Minibinder replacements against a SnoaL-like domain-containing protein

The target was a SnoaL-like domain-containing protein.

Target sequence: MTVEKLNRQRVLHLLDTIAADDLEAALSCCTDDVDFLTHAPIDVLPHMGPRHGKQELREFWRTVQARYSETRYQVPQIVAEGDTVAAYLRVFFKKRSNERIIQVDMAVFYTFRGGQVAQIREIIDSYDLVQQVLEREIGPLIAGAGVEGV

Starting binder sequence: MDKEEVRRLVAAAKDSEDALELWERIRREAPGDSELANVFWDSLARRQAEDPNWVDADDRGSEYYRRRRRR

A model of the two together, with the target as the first chain:
């Protein structure tokens, strides 16, 4: 109950630190052995594979910083039960390459150990993400391939 | 409220309810002070690491938290 409220607040703080590019503050929210996975096609987005421990997670967040000049979060819903926080996030990334804004929705599950985040699981609308990152619509490509015999 | 006061208050917190009240006070009195927020959460994490049962203090009678063991 009160611990669940603290856990929700720590997740909100974690998101704030990432949005502020304060990666050491973000990492201090996590256990040393934090386990991170975001579900994305790594053959298209190779930086999005699993990460284990603070060093690998730091490298992931640095890669995101290198690609995007701004990160902003909206949190339409956040719930906590026991050691788990689940959040519905709307994330906005500004591409450094061309200033376009990527908007992606995701569900993220945070598992706590001793008041710190020990596991992060991100489930992303990866179809939408890939289209926006590559600036290509996949639907027409698939339809053309099926109709035209690629 | 400054960083040393936050560290002291977190160290003196009896349970998670004291910690949550302090956090809400920081949000009211120093909104947007990211350095102070970081000090609060860093201090709380250190305290929780020193006393693994501190996280469960406000729910001592709760079977739910006792059953969700961690290593």
């Amino acid at each position: 109950m009160t611990v669940e409220k603290l856990n929700r607040q720590r997740v909100l703080h974690l998101l704030d630190t990432i949005a502020a590019d304060d990666l050491e503050a973000a990492l201090s929210c996590c256990t040393d052995d934090v386990d991170f996975l975001t579900h994305a096609p790594i053959d298209v987005l190779p930086h999005m594979g699993p990460r284990h421990g603070k060093q690998e997670l730091r490298e992931f967040w640095r890669t995101v910083q290198a690609r995007y000049s701004e990160t902003r979060y909206q949190v339409p819903q956040i719930v906590a039960e026991g050691d788990t926080v689940a959040a519905y996030l709307r994330v906005f990334f500004k591409k450094r390459s061309n200033e376009r804004i990527i908007q992606v929705d995701m569900a993220v599950f945070y598992t706590f150990r001793g008041g710190q985040v020990a596991q992060i699981r991100e489930i992303i609308d990866s179809y939408d993400l890939v289209q926006q990152v590559l600036e290509r619509e996949i639907g027409p490509l698939i339809a053309g391939a099926g109709v035209e015999g690629v | 409220m400054d960083k040393e006061e936050v560290r002291r208050l977190v160290a003196a917190a009896k349970d998670s309810e004291d910690a949550l009240e302090l956090w809400e006070r920081i949000r009211r009195e120093a909104p947007g002070d990211s350095e102070l927020a970081n000090v609060f959460w860093d201090s709380l994490a250190r305290r929780q690491a020193e006393d693994p049962n501190w996280v469960d203090a406000d729910d001592r009678g709760s079977e739910y938290y006792r059953r969700r063991r961690r290593r």

All structures and binding outcomes here were computed, with no affinity measurements behind them.

The first mutant made two replacements in the starting binder, which served as the baseline: E17D and N38S. E17 had grazed target T2, while N38 had hydrogen-bonded to target H13 and D22. The mutant ranked lower. In a shifted pose, D17 hydrogen-bonded to target T2, binder S16 packed against that same threonine, and S38 kept only the H13 bond. This mix of gains and losses did not point to a cause.

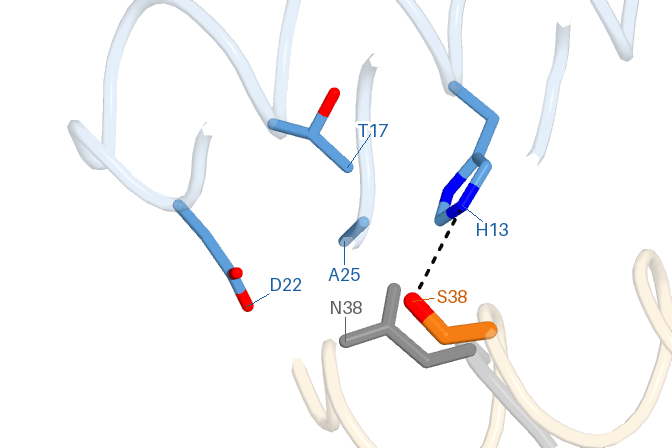
N38S is shown near target H13, T17, D22 and A25, with the old side chain gray, the new one orange and target residues blue. In every panel, a dashed line is a polar contact in that particular model; the description keeps to bonds found in a majority of the models.

W23Q, R27N and R68H came next. W23 and R27 had both hydrogen-bonded to target Q9, with the tryptophan also packing against it, and R68 had no stable contact. Predicted binding was reduced. The binder moved, and although Q23 retained both kinds of contact, N27 hardly reached Q9 and H68 stayed free. Smaller side chains may have covered the target's glutamine less well.

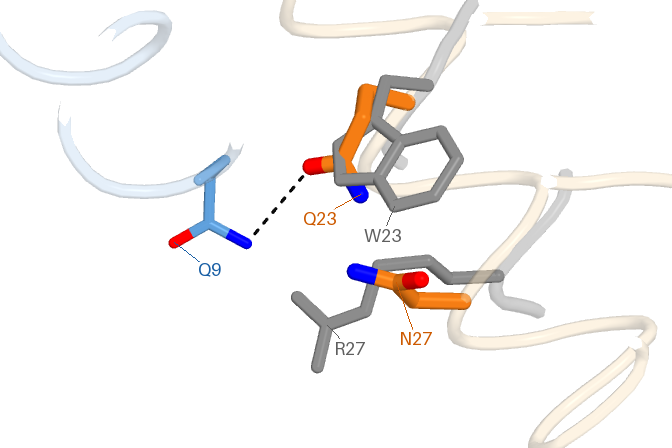
W23Q and R27N are shown around target Q9.

L20P was paired with R71W. L20, in the binder's second helix, had rested against target T2, K5 and L6, whereas the terminal R71 had no lasting contact. Predicted binding fell sharply, and the complex could not be modelled reliably. Proline lacks the backbone NH that a helix needs, so distortion of this contact helix was a plausible cause.

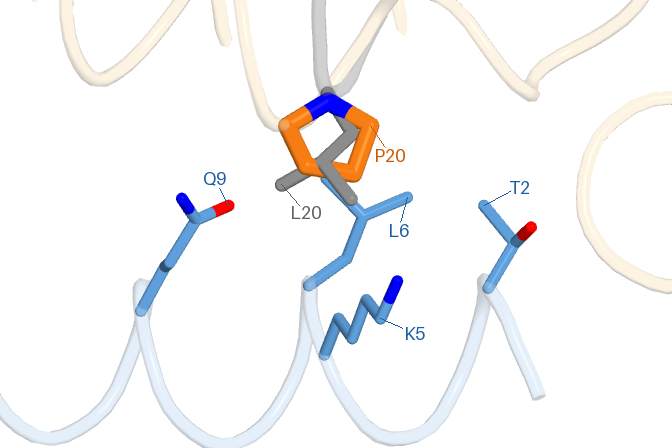
L20P is shown beside target T2, K5, L6 and Q9.

Another mutant combined S16Y, A37N and D58Y. All three original residues had made only glancing contacts: S16 with target T2, V3 and L6, A37 with target H13, and D58 with target T2 and V3. It ranked below the baseline. Y16 packed against target V3 and L6, N37 remained marginal, and Y58 ended up brushing target D83. The bulky tyrosines may have pushed the binder into the altered pose it adopted.

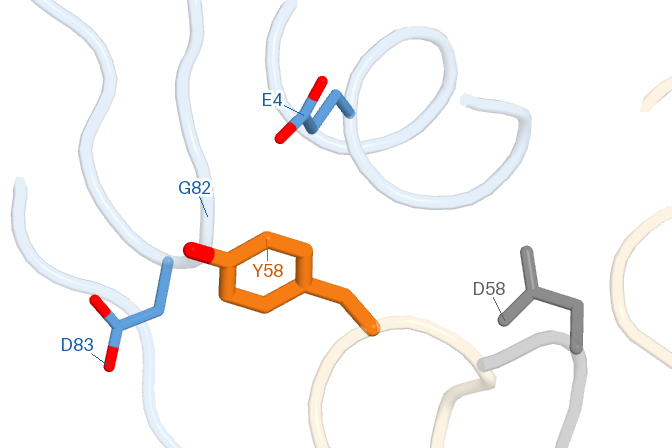
D58Y is shown near target E4, G82 and D83, with the old binder laid onto the new pose.

S34L, S43L and W54D replaced two residues of the third helix and one in a loop, none of which had touched the target consistently. Predicted binding was improved, and this mutant became the baseline. The pose adjusted and L34 packed against target D16 and T17, while L43 and D54 made no stable contact. Leucine probably extended the interface by covering surface that serine could not reach, although indirect effects of the other replacements remained possible.

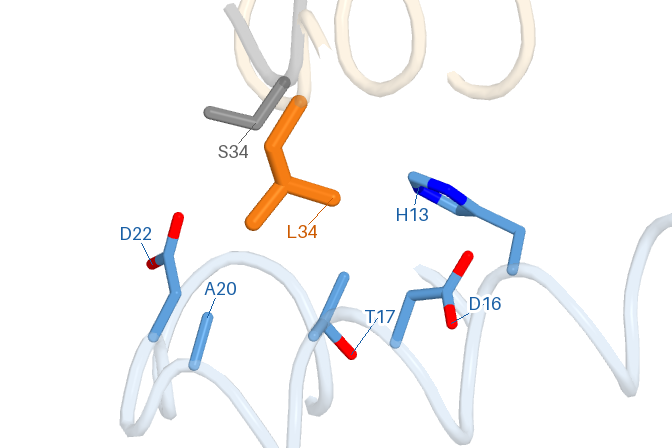
S34L is shown with target H13, D16, T17, A20 and D22.

E17H, N38Y and W41T were then tried together. In the new baseline, E17 hydrogen-bonded to target T2, and N38 to target H13 and D22. W41 lay against target L6, Q9, R10 and H13, with a backbone-mediated hydrogen bond to R10. The mutant ranked far lower and had no dependable pose. Threonine could hardly have replaced the broad indole ring, and tyrosine may have crowded position 38.

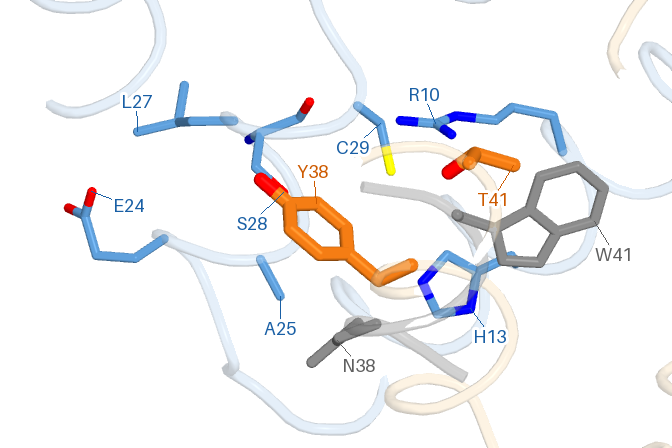
N38Y and W41T are laid onto the earlier pose near target R10, H13, E24, A25, L27, S28 and C29.

W41I and A45K altered the same tryptophan and an alanine one turn along, which had lightly touched target R10 and Q116. The pair was predicted to weaken binding severely, leaving the binder's placement uncertain. Isoleucine is hydrophobic but lacks tryptophan's wide, flat face, and lysine may have put a positive charge too near target R10. Either could have been responsible.

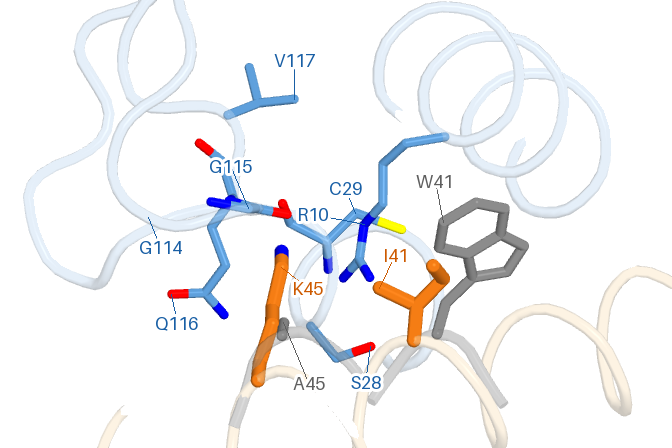
W41I and A45K are laid onto the earlier pose near target R10, S28, C29, G114, G115, Q116 and V117.

The next mutant carried S16N, L34F and L44Y. S16 had skimmed target T2, V3 and L6, L34 had packed against target D16 and T17, and L44 had just reached target L6. Predicted binding was essentially unchanged, and the baseline was kept. In a shifted pose, N16 packed against target T2 and L6, Y44 against L6, and F34 across H13, T17, A20, D22 and A25. Binder W23 also reached target H13, but binder N38 traded its bonds to target H13 and D22 for one to S28. The gains and losses may have cancelled.

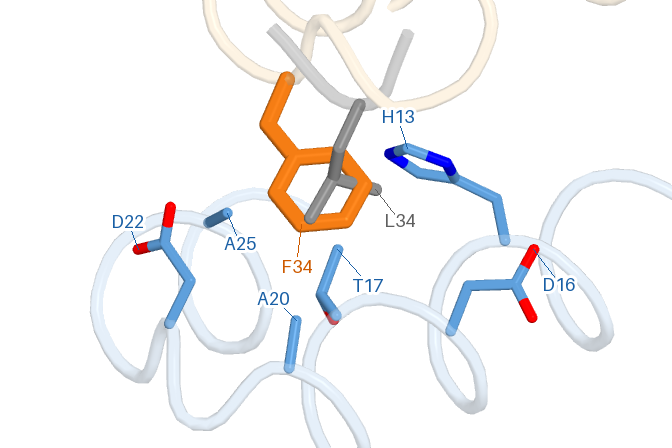
L34F is shown among target H13, D16, T17, A20, D22 and A25.

L20T, R27K and L44I followed. L20 had covered target T2, K5 and L6, while R27 and L44 made faint contact with target Q9 and L6, respectively. This combination was expected to hurt considerably. T20 packed against target M1 and K5, K27 hydrogen-bonded to Q9, and I44 grazed R10. Binder E17 also met target M1. Threonine and isoleucine branch close to the backbone and suit helices less well than leucine, which may have mattered more than any individual contact.

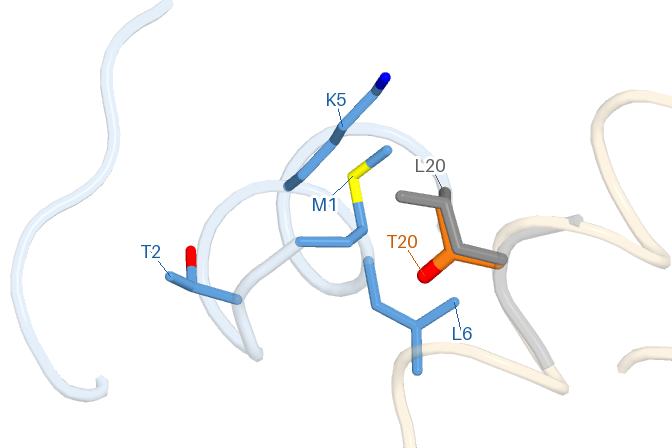
L20T is shown next to target M1, T2, K5 and L6.

E17S and A37E changed a hydrogen-bond partner of target T2 and an alanine at the edge of target H13. The mutant ranked lower. S17 scarcely touched T2, and E37 hydrogen-bonded to H13 but sat close to the negatively charged target D16. Binder L34 lost its packing on that aspartate, though binder A45 gained some on target Q116. Charge repulsion and the lost T2 bond probably outweighed the additions.

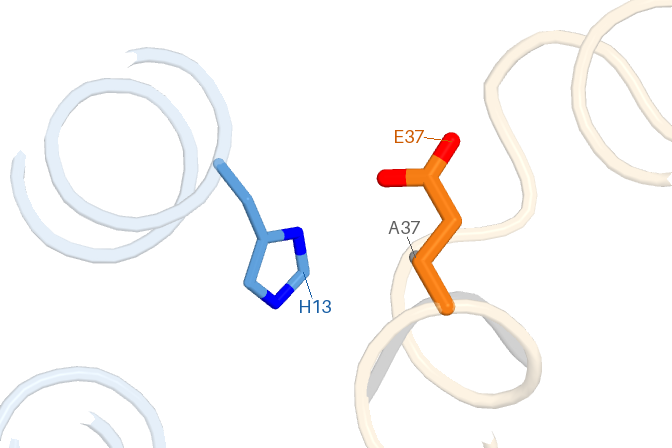
A37E is shown beside target H13.

N38S was tried again, now with D42N. N38 had been hydrogen-bonded to target H13 and D22, and D42 to target S28. The pair was predicted to strengthen binding and was carried forward into a new baseline. S38 kept the H13 bond, N42 kept the S28 bond, and binder L34 gained packing against target H13. Serine may have left the leucine more room, and asparagine removed a negative charge near an acidic stretch of the target. N38S had earlier appeared in a lower-ranked mutant, so its effect may have depended on the accompanying residues.

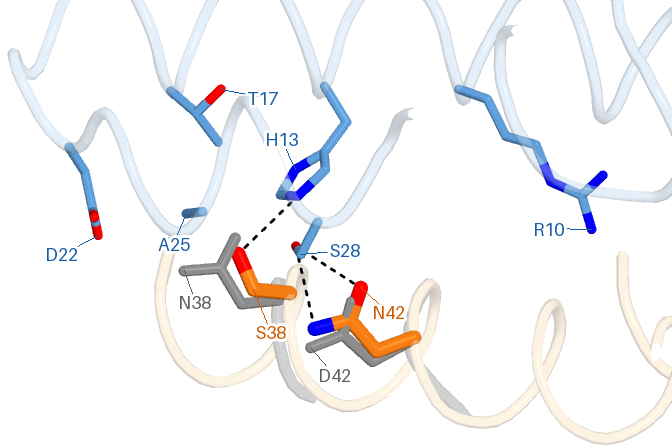
N38S and D42N are shown with target R10, H13, T17, D22, A25 and S28.

R27Q, W41Y and N42L were applied to that baseline. R27 had only brushed target Q9, W41 had spanned target L6, Q9, R10 and H13, and N42 had bonded to target S28. Predicted binding was greatly reduced, with no trustworthy arrangement of the chains. Leucine's side chain cannot hydrogen-bond, and tyrosine may have been a poor fit for the tryptophan site. Every mutant lacking W41 had fared this way, though each carried other replacements.

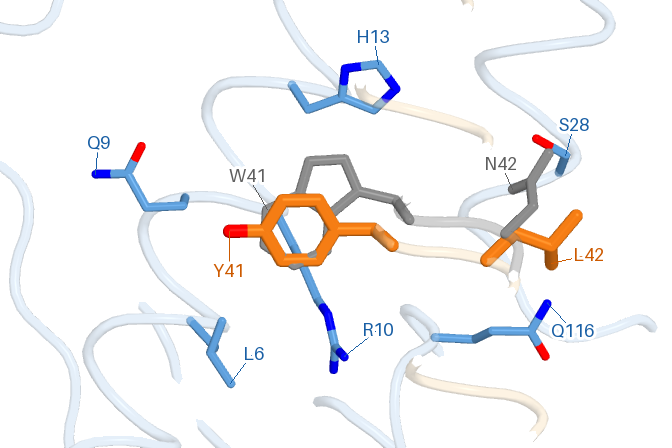
W41Y and N42L are laid onto the earlier pose among target L6, Q9, R10, H13, S28 and Q116.

A19T and L44Y enlarged an alanine that had packed against target L6 and a leucine that had grazed target R10. The mutant ranked much lower. Both new residues nevertheless packed against target L6, binder R27 bonded to target Q9, and binder A45 packed against target Q116. These contacts did not explain the drop. L44Y had been tolerated in an earlier combination, which cast some suspicion on T19.

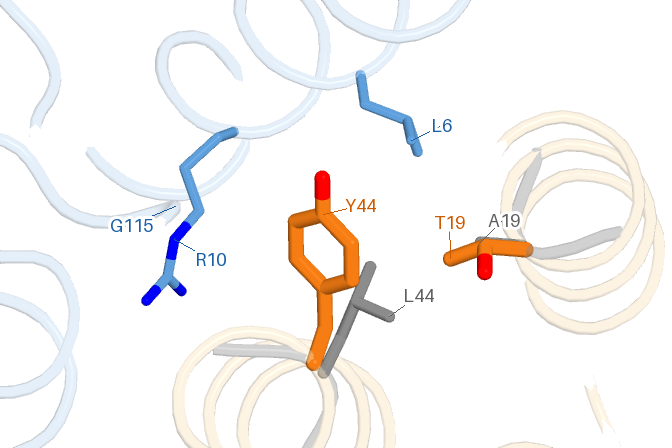
L44Y and A19T are shown with target L6, R10 and G115.

S16L and E17D changed neighbors in the second helix that had both packed against target T2. They were expected to help, and the mutant became the baseline. As the pose shifted, L16 settled against target V3 and L6, and D17 both packed against and hydrogen-bonded to T2. Binder L44 gained packing on target L6 while binder A19 lost it. Leucine likely suited this hydrophobic patch, and the shorter acid may have met the threonine at a better distance.

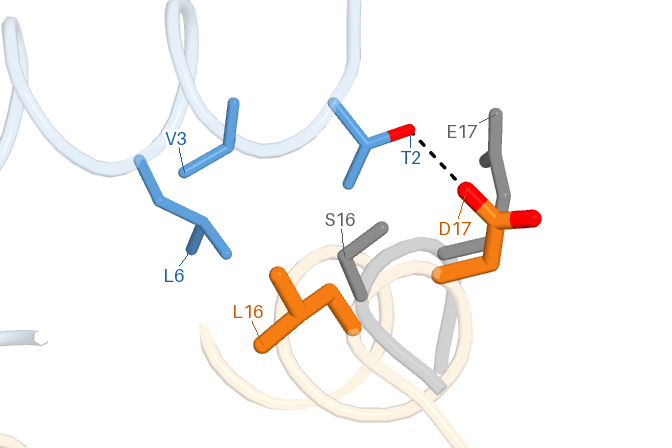
S16L and E17D are shown facing target T2, V3 and L6.

L20S and Y65K replaced the leucine lying on target T2, K5 and L6 and a tyrosine without stable contacts. The ranking hardly moved, and neither replacement was kept. S20 packed only against target L6, K65 stayed unengaged, and binder L44 lost its L6 packing. Position 20 apparently did not need a large side chain here, perhaps because binder L16 now covered the adjacent surface.

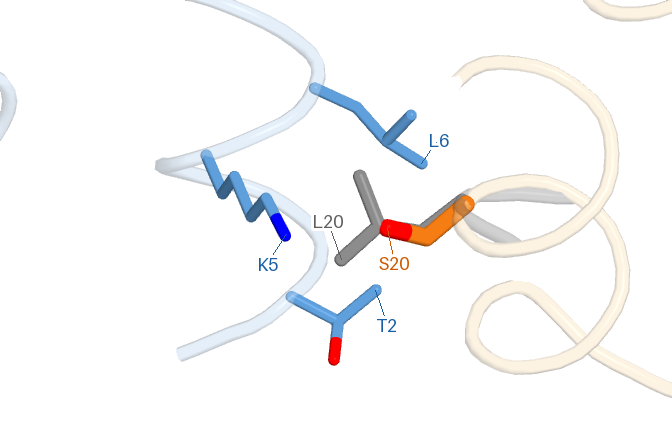
L20S is shown beside target T2, K5 and L6.

A further mutant contained V10L, D17E and L34S. V10 had no regular target contact, D17 had bonded to target T2, and L34 had covered target H13, D16 and T17. Predicted binding declined. In a changed pose, L10 made no stable contact, E17 packed against T2 without the hydrogen bond, and S34 only skimmed H13 and T17. Both reversions removed interactions, so either may have contributed.

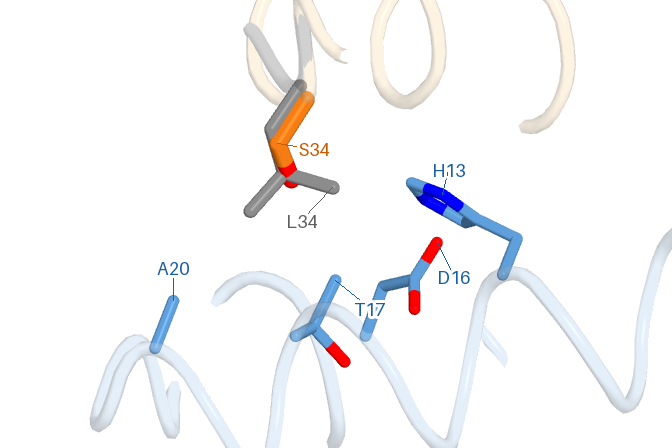
L34S is shown with target H13, D16, T17 and A20.

A19P, R27P and Q48H involved residues with only light contacts: A19 with target L6, R27 with target Q9, and Q48 with target R10, G114 and G115. The mutant ranked far below the baseline and yielded no credible complex. Two prolines probably disrupted the second helix, obscuring any effect of the histidine.

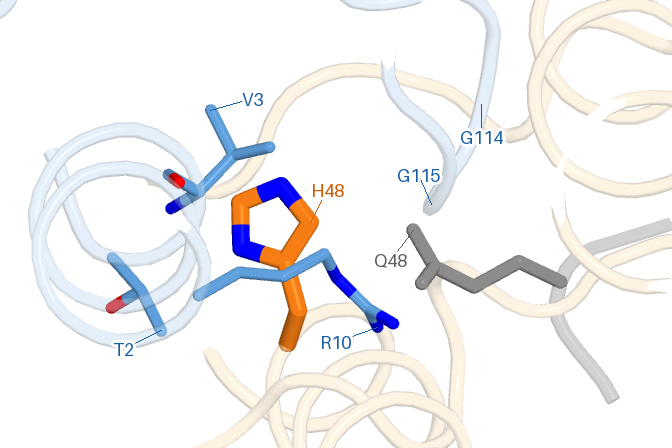
Q48H is laid onto the earlier pose near target T2, V3, R10, G114 and G115.

L16K, L34A and S38N were combined next. L16 had packed against target V3 and L6, L34 against target H13, D16 and T17, and S38 had bonded to H13. The set was predicted to weaken binding substantially. K16 lay against target T2, V3 and L6 and N38 retained the H13 bond, but A34 had no stable contact and binder L44 lost its packing on target L6. Uncovering the leucine's patch at position 34 while placing a charge on hydrophobic surface was the likely cost.

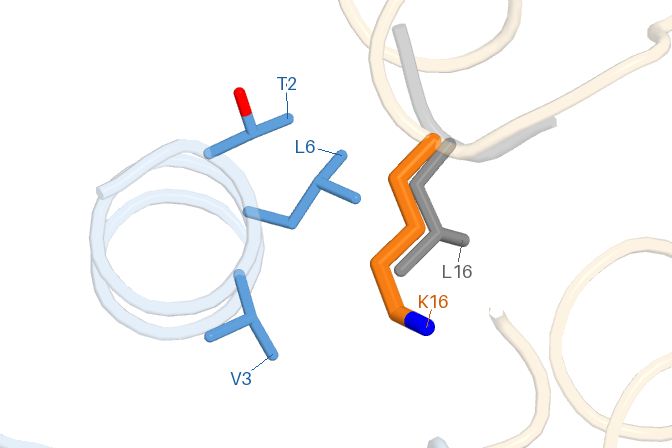
L16K is shown against target T2, V3 and L6.

A12E, R60P and R69L fell in the binder's first, fourth and fifth helices, where none of the original residues had held a target contact. Predicted binding stayed about the same, and the baseline stood. The new residues formed no stable contacts either, which probably explained why even a proline was tolerated.

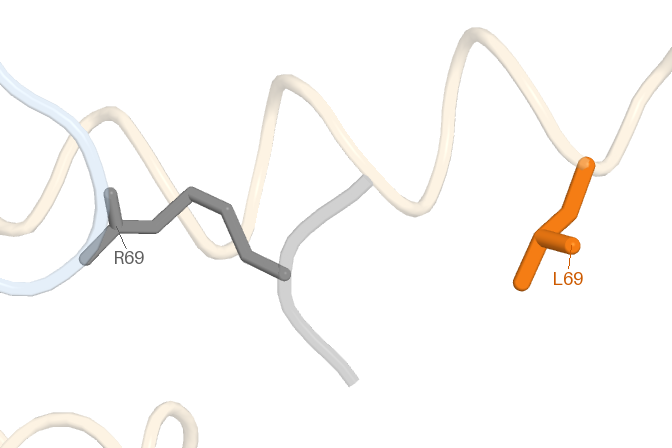
R69L is shown with the old binder laid onto the new pose and no target residue close enough to draw.

The best design overall carried S16L, E17D, S34L, N38S, D42N, S43L and W54D. It ranked far higher than the starting binder, and its interface was predicted with confidence.

Final binder sequence: MDKEEVRRLVAAAKDLDDALELWERIRREAPGDLELASVFWNLLARRQAEDPNDVDADDRGSEYYRRRRRR

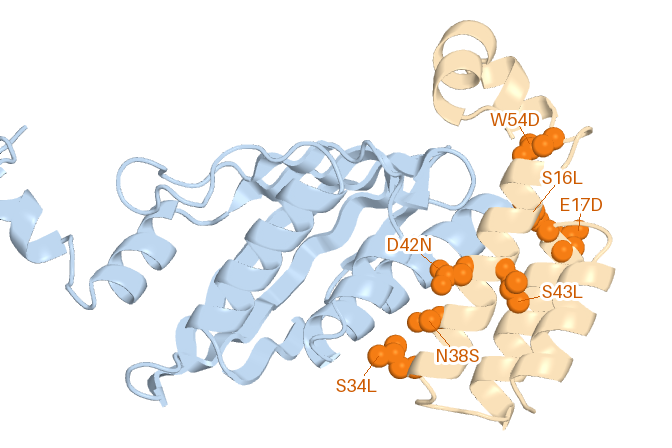
The final complex is shown with the target pale blue, the binder pale orange and the side chains that differ from the start as orange spheres.

The predictions favored a binder whose second and third helices covered the target's N-terminal helix, though no replacement was tested alone. On the third helix, they favored tryptophan at 41 across target L6, Q9, R10 and H13, and a large hydrophobic residue at 34 over target H13, D16 and T17. Compact, neutral hydrogen-bonding residues suited positions 38 and 42, with serine meeting target H13 and asparagine meeting target S28. Binder L44 and A45 added packing on target L6 and G115.

On the second helix, the predictions favored leucine at 16 against target V3 and L6, aspartate at 17 bonded to target T2, and tryptophan at 23 against target Q9. Leucine at 20 added coverage, although serine was tolerated. Features to avoid, judging by the lower-ranked mutants, were proline in the second helix, loss of W41, small residues at 34, lysine at 16 or 45, an acid at 37 beside target D16, and possibly threonine at 19 or 20. Extra contacts alone did not reliably improve predicted binding.